# Tuning a minibinder against an archaeal signal transduction protein

The target was a signal transduction protein, possibly a single domain, from a Thermoprotei archaeon: MKLPVMVREVMTPTIVSVDASASVKDAANLMLEKGIGSVIVMEGEKPVGIMTERDILKRVVVKGLDPATTKVKEVMSSPLVTVKADTYIVDASRIMAEKNIRRLLVVEDSKAVGIVTEKDLLRALNSYLALGLKI

The starting binder had 70 residues: MKKISKEELEEQIEFLEELLAFIRIFIEMLKKRIKEEPNEEDEEMIEELEKKLEILEKKLRKFKEELEKM

Modelled complex:
């Protein structure tokens, strides 16, 4: 029994995104529509950042900015940190810890193929904890 | 009773060592987060992970002692 699980096995294999020139309001509506807490920010086909519910709260609402006129690129988190899909989850966890971030963009052959989150890694950890406690 | 081969015991030891490393990374990550944003849920998670870490460290020690007898 081994723990060589790769990011592709635990990631969310879809990208939900907005253009960098989109309004914060548009990004928030997309988050609500999809039931998700973050969206990838794109310039053309290039992922350039991430917009989270927390970014909206601390950088738009608390600052008194208007979500309808504030552009996502002005308040998004950047740069994106990426990992390859064949990265082991322990190594992905180390990257998140070292950079103090909770999400990584997953790439394969220079294409964004998914997102892996701290919650995804915790879910995997809990599964292995159950196994370890039983042996 | 429990009849496992030397090879199976060695595999379980490797698994436990990897699992312990994984737990320690998560504890480190949560402790860094608490310093920036105190959070009761994260504090409870750290306590739970530390308790499980202790249990698994004891289990790993017992498995290593058993391997030495083989």

## The site

The binder's first helix lay across the target's L3 and two helical stretches, I89–A97 and E118–L129, ending near the target's polar N100 and R102. Its second helix ran toward the target's last residues, L133–I135.

All structures and outcomes here were computed, not measured. Each mutant was built on the best design so far, the baseline, and compared with it. Mutated residues always belong to the binder, and their contact partners to the target.

## F26Y+R33Q

F26 rested against the target's E118, L121, L122 and L125, while R33 formed a salt bridge with E118 beside the like-charged R102. The prediction was no change in binding. Y26 kept only L122 and L125, and Q33 hydrogen-bonded to R102 and E118, so losses and gains may have cancelled. Neither was kept.

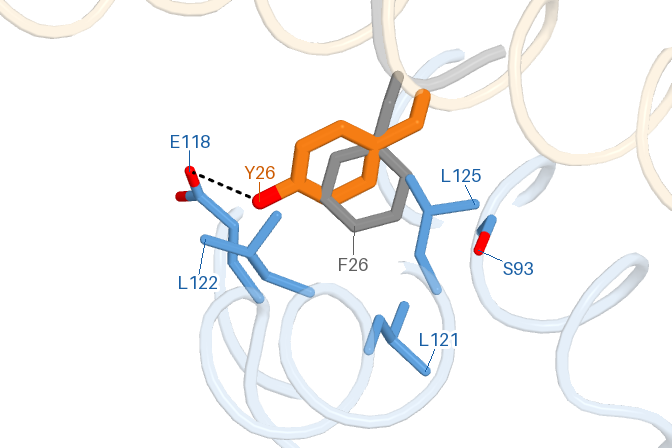
F26Y near the target's E118, L122 and L125, with the old side chain gray, the new one orange and target residues blue. In every panel, a dashed line is a polar contact in that particular model; some don't hold up in repeat predictions, and the text doesn't count them.

## Q12M+K59N

Q12 touched the target's I135, and K59 lay against L133 and I135, hydrogen-bonding to both backbones. Predicted recognition was poorer, and the pair was dropped. M12 still reached I135, but N59 retained only the bond to I135, suggesting that asparagine was too short to replace lysine.

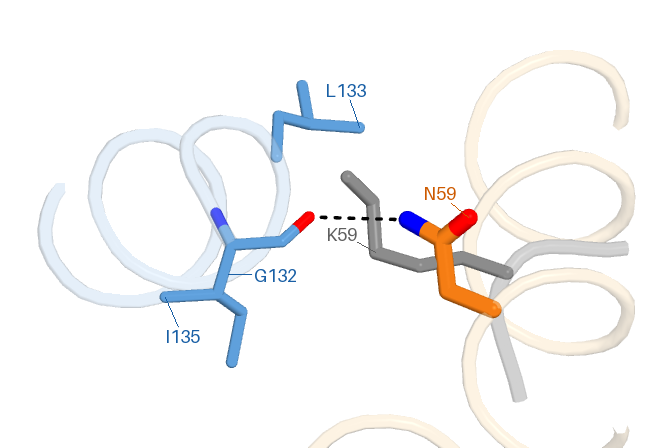
K59N beside the target's G132, L133 and I135.

## Q12M+F22M

Q12 met the target's I135, while F22 sat among L3, I89, V90, S93 and L125. This mutant was modelled as an equivalent binder and set aside. M12 kept I135, and M22 contacted I89, V90, L121 and L125, apparently an adequate hydrophobic substitute.

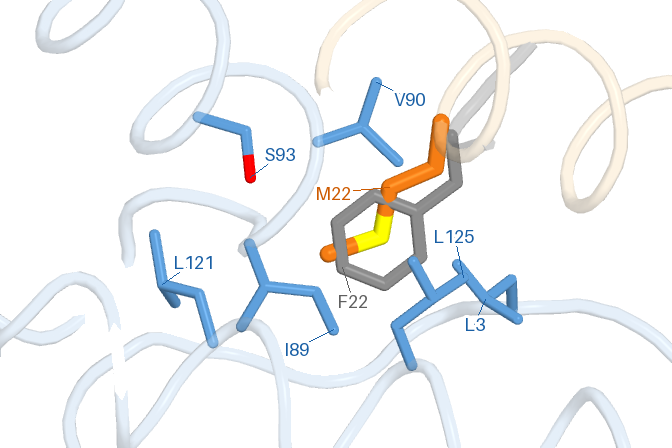
F22M among the target's I89, V90, L121 and L125.

## I25N+F26M+K52D

I25 leaned on the target's S93 and R94, F26 on E118 and the neighbouring leucines, and K52 on L129. The result was a better predicted binder, which became the baseline.

N25 kept its neighbours and added hydrogen bonds to S93 and the V90 backbone. M26 held L121, L122 and L125, and D52 stayed against L129. An amide plausibly suited the polar surroundings of S93 better than isoleucine, though no mutation was tested alone.

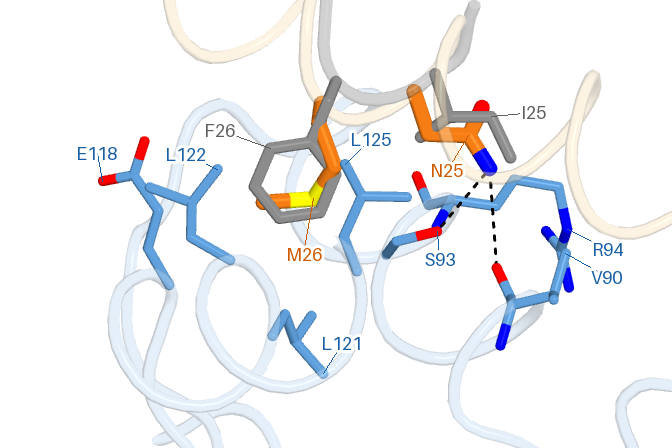
F26M and I25N with the target's V90, S93, R94, L122 and L125.

## E11H+L30K+M45Y

E11 shared a backbone hydrogen bond with the target's M1, L30 grazed E118, and M45 touched L122. Predicted recognition was intact, and the baseline stood. K30 gained a salt bridge with E118 and Y45 a hydrogen bond to N126, perhaps offset by lost backbone bonds to the target's M1.

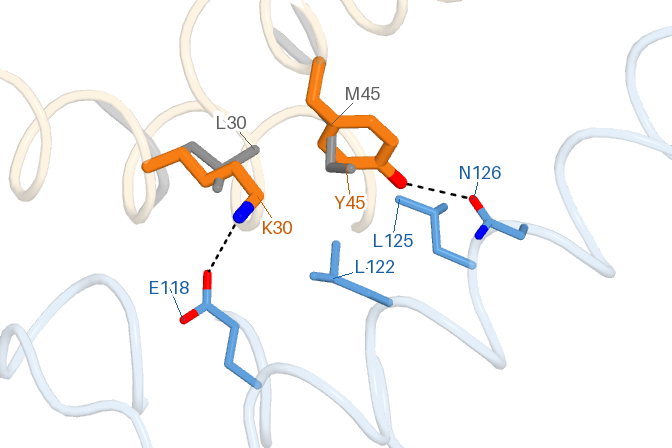
M45Y and L30K near the target's E118, L122 and N126.

## E11V+E18R+R33Q

E11 and E18 bonded to the target's backbone at M1 and L3 respectively, and R33 paired with E118. The mutant was predicted to be equivalent and was not kept. Both backbone bonds disappeared, although R18 still touched L3 and Q33 hydrogen-bonded to E118. The lost bonds may have contributed little.

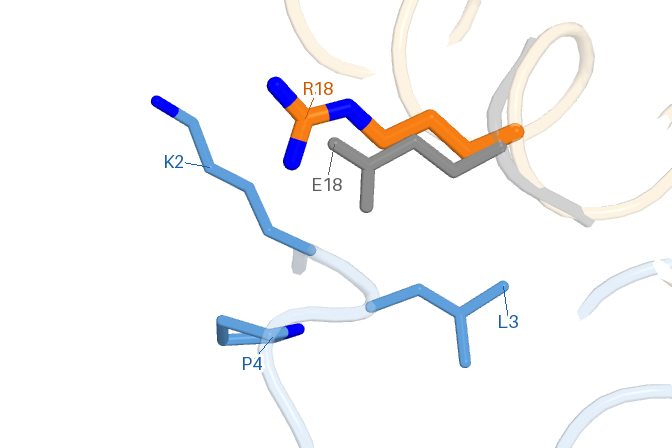
E18R beside the target's K2, L3 and P4.

## L16I+L49I+K59Y

L16 touched the target's I135, L49 skimmed L125 and L129, and K59 held L133 and I135. Predicted binding was far worse, so all three were discarded. The binder shifted, bringing I16 to L129 and L133 and I49 to L122 and N126, while Y59 found no stable partner. Losing the lysine's hydrogen bonds may have freed that end.

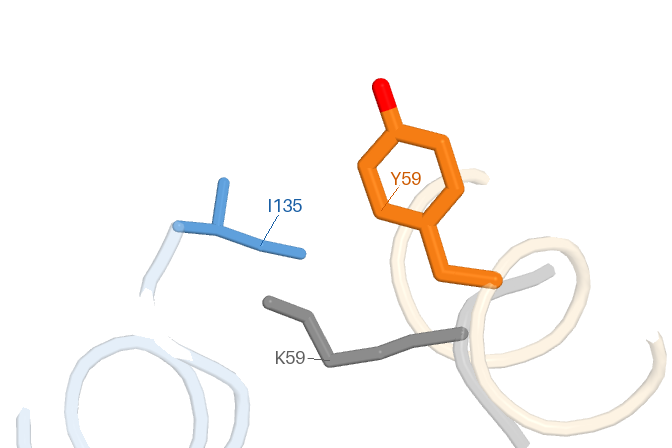
K59Y and the target's I135, with the old binder overlaid on the new pose.

## L16M+A21S+F22Y+E28R

L16 met the target's I135, A21 brushed V90, F22 filled the patch between I89 and L125, and E28 touched A97. Modelled recognition was poorer, and the baseline stayed.

Y22 added a hydrogen bond to the L121 backbone and M16 reached G132, while S21 and R28 changed little. However, the binder's N25 lost its bond to V90, and K59 no longer lay against I135. Accommodating the tyrosine hydroxyl might have disturbed the fit, but four mutations blur the cause.

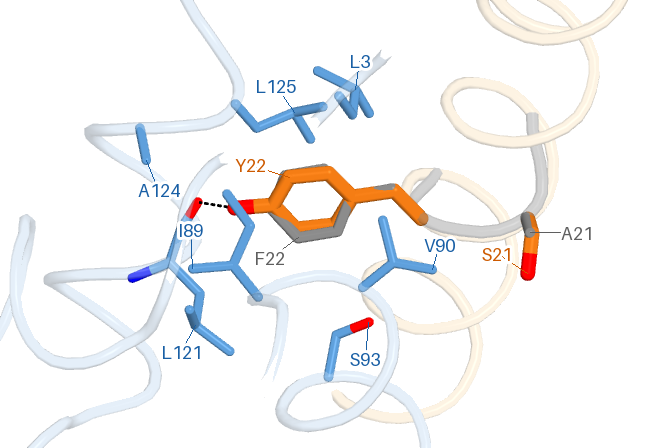
F22Y and A21S among the target's V90, S93, L121 and L125.

## L49I+L56I

L49 lay at the fringe of the target's L125 and L129, and L56 against G132 and L133. These swaps gave an equivalent predicted binder and were left behind. I49 only grazed L125 and I56 kept both partners, as might be expected of such similar side chains.

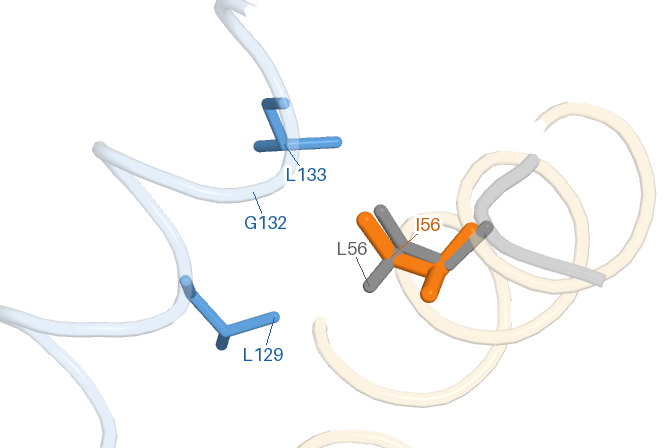
L56I beside the target's L129, G132 and L133.

## E11Q+N25F

E11 bonded to the target's M1, and N25 to S93 and the V90 backbone. The prediction was a far worse binder, and it was rejected. Q11 lost steady contact, while F25 touched S93, R94 and A97 without hydrogen bonds. Other replacements at position 11 had been tolerated, making the bulky, nonpolar F25 the likelier cause.

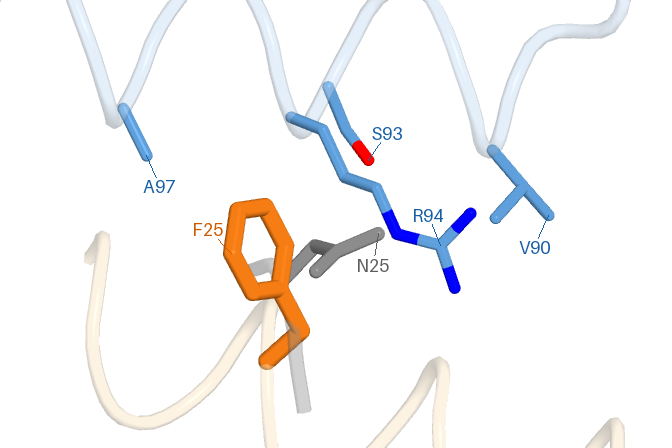
N25F against the target's V90, S93, R94 and A97.

## Q12I+E28Q+R33M

Q12 contacted the target's I135, E28 met A97, and R33 sat by R102 and E118. Computed recognition held steady, leaving the baseline unchanged. I12 loosened from I135, Q28 kept A97, and M33 kept R102. Removing the charge repulsion with R102 may have paid for the lost salt bridge.

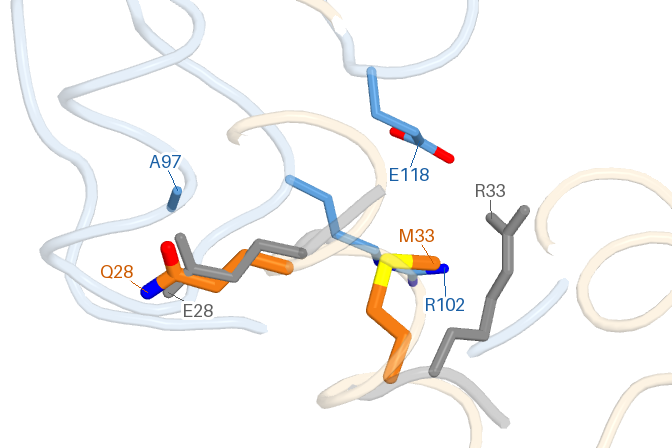
R33M and E28Q near the target's A97, R102 and E118.

## D52I+K59L

D52 rested on the target's L129, and K59 bonded to the L133 and I135 backbones. This mutant was predicted to be a far inferior binder and was dropped. I52 kept L129, but L59 scarcely reached L133, and the binder's F15 lost L131 and G132. Leucine's side chain cannot donate hydrogen bonds, which again implicated position 59.

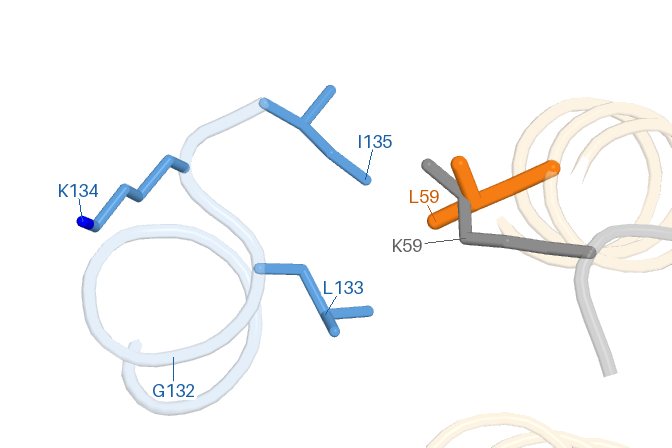
K59L beside the target's L133, K134 and I135.

## E18I+F22L

E18 bonded to the target's L3 backbone, and F22 contacted I89, V90, S93, L121 and L125. No change in binding was predicted, and neither mutation advanced. L22 kept only L125, but I18 covered L3 and V90, possibly making up for the smaller side chain.

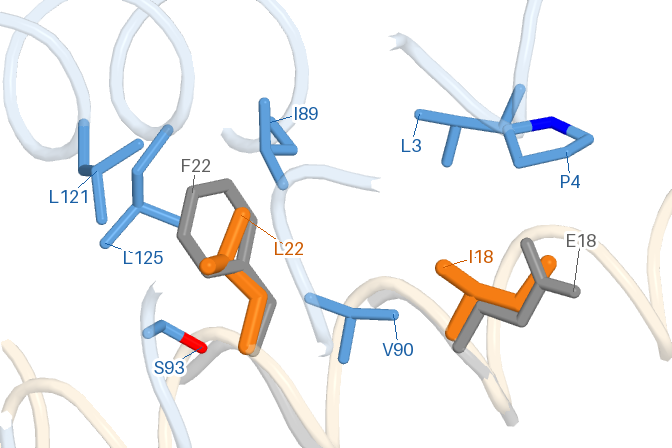
F22L and E18I among the target's L3, V90 and L125.

## E18G+K32N

E18 held the target's L3, while K32 bonded to the A97 backbone and touched N100. Predicted recognition was better, and this became the baseline.

G18 only brushed L3 and V90, and N32 reproduced the lysine's contacts, so neither site explains the gain. The binder may have settled differently, since its L19, M29 and L49 picked up the target's L129, S93 and L125 respectively.

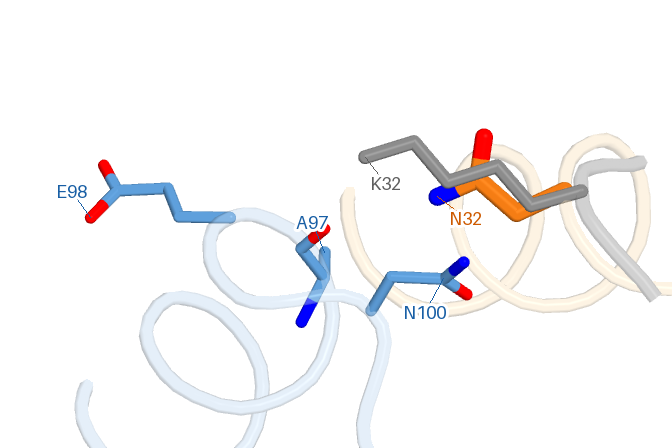
K32N beside the target's A97, E98 and N100.

## L19S+I23M+E28L

L19 lay against the target's Y128 and L129, I23 skimmed L125 and L129, and E28 touched A97. The mutant was modelled as an inferior binder and discarded. M23 engaged both leucines and L28 kept A97, but S19 made only glancing contacts. Lost hydrophobic cover at position 19 probably outweighed any gain.

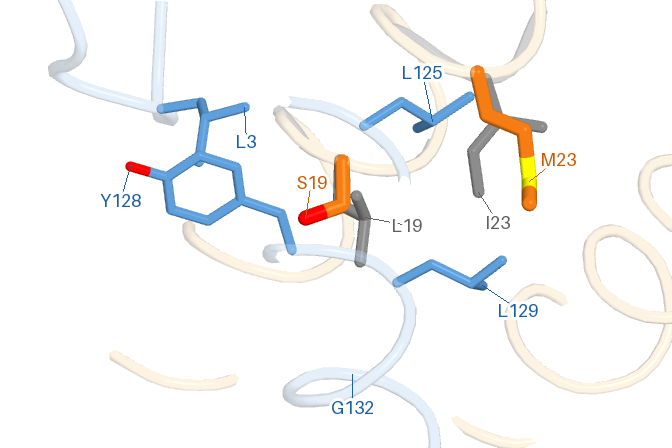
L19S and I23M near the target's L125, Y128 and L129.

## A21G+F22S+L30E

A21 grazed the target's V90, F22 filled its hydrophobic patch, and L30 brushed E118. Predicted binding fell sharply, and the baseline stood. G21 lost contact, S22 reached only L125, and E30 put a negative charge beside E118. An underfilled patch and charge repulsion could both have contributed.

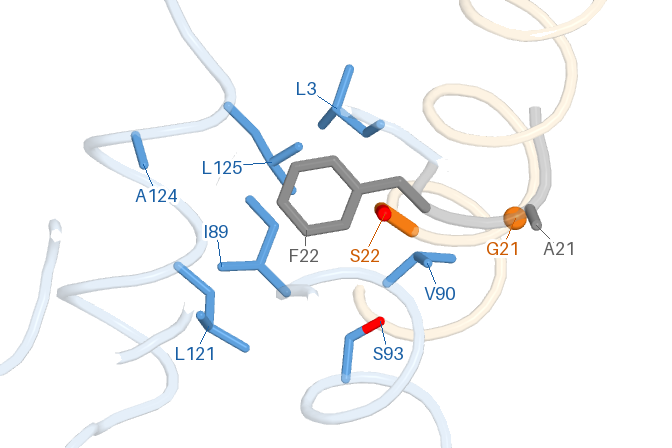
F22S and A21G among the target's I89, V90, L121 and L125.

## M26L+E37Y

M26 touched the target's L121, L122 and L125, and E37, in the binder's loop, formed a salt bridge with R54. Predicted recognition was unchanged, so neither was adopted. L26 kept L122 and L125, while Y37 hardly met R54, suggesting that the bridge was dispensable.

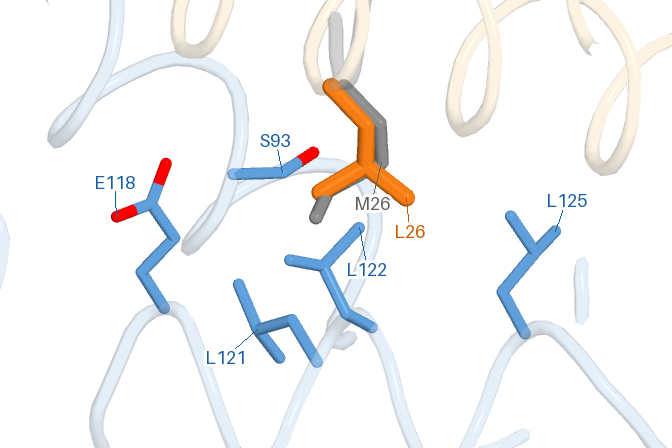
M26L against the target's L121, L122 and L125.

## E14D+R33M+L49Y+E66R

E14 contacted the target's M1 and K2, R33 sat by R102 and E118, L49 touched L125, and E66 had no steady partner. With these mutations installed, the design was predicted to be a superior binder and became the baseline.

Y49 spread over L122, L125 and L129 and hydrogen-bonded to N126. D14 kept K2, which gained a salt bridge with the binder's E17. M33 touched R102 without repulsion, and R66 stayed off the interface. The tyrosine's reach is an appealing explanation, but it was not isolated.

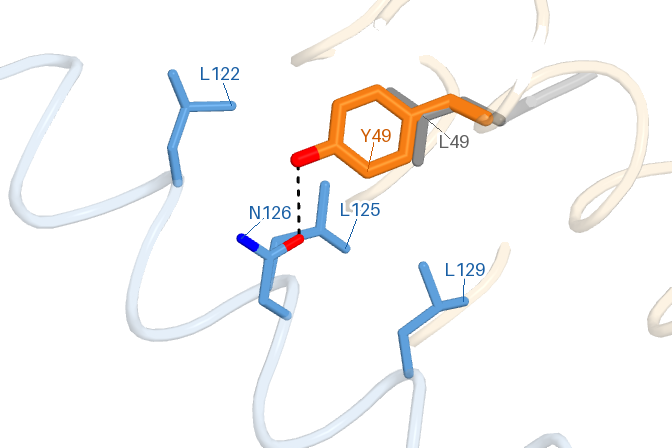
L49Y against the target's L122, L125, N126 and L129.

## The final design

The best design, predicted to be far better than the start, carried E14D+E18G+I25N+F26M+K32N+R33M+L49Y+K52D+E66R: MKKISKEELEEQIDFLEGLLAFIRNMIEMLKNMIKEEPNEEDEEMIEEYEKDLEILEKKLRKFKERLEKM

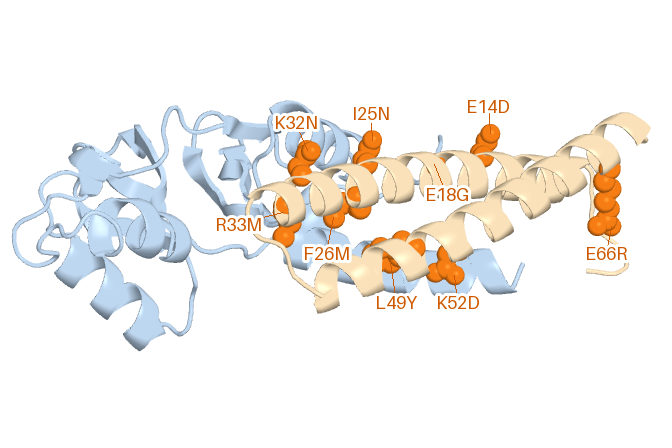
The final complex, with the target pale blue, the binder pale orange and the changed side chains as orange spheres.

## What this target wants

The predictions favored a hydrophobic core, with the binder's F15, L19, F22 and M26 covering the target's L3, I89, V90 and leucine-rich last helix. Methionine or leucine was tolerated at position 22, and leucine at 26. Mutants with serine at 19 or 22, or tyrosine at 22, fared worse, although always alongside other mutations.

Around that core, the favored designs placed hydrogen bonds from the binder's N25 to the target's S93 and V90, from N32 to A97, from Y49 to N126, and from K59 to the backbone of L133 and I135. Binder positions 11, 18 and 33 were permissive. The predictions argued against a bulky nonpolar residue at 25, tentatively against an acid at 30, and most consistently against replacing the long, hydrogen-bonding lysine at 59.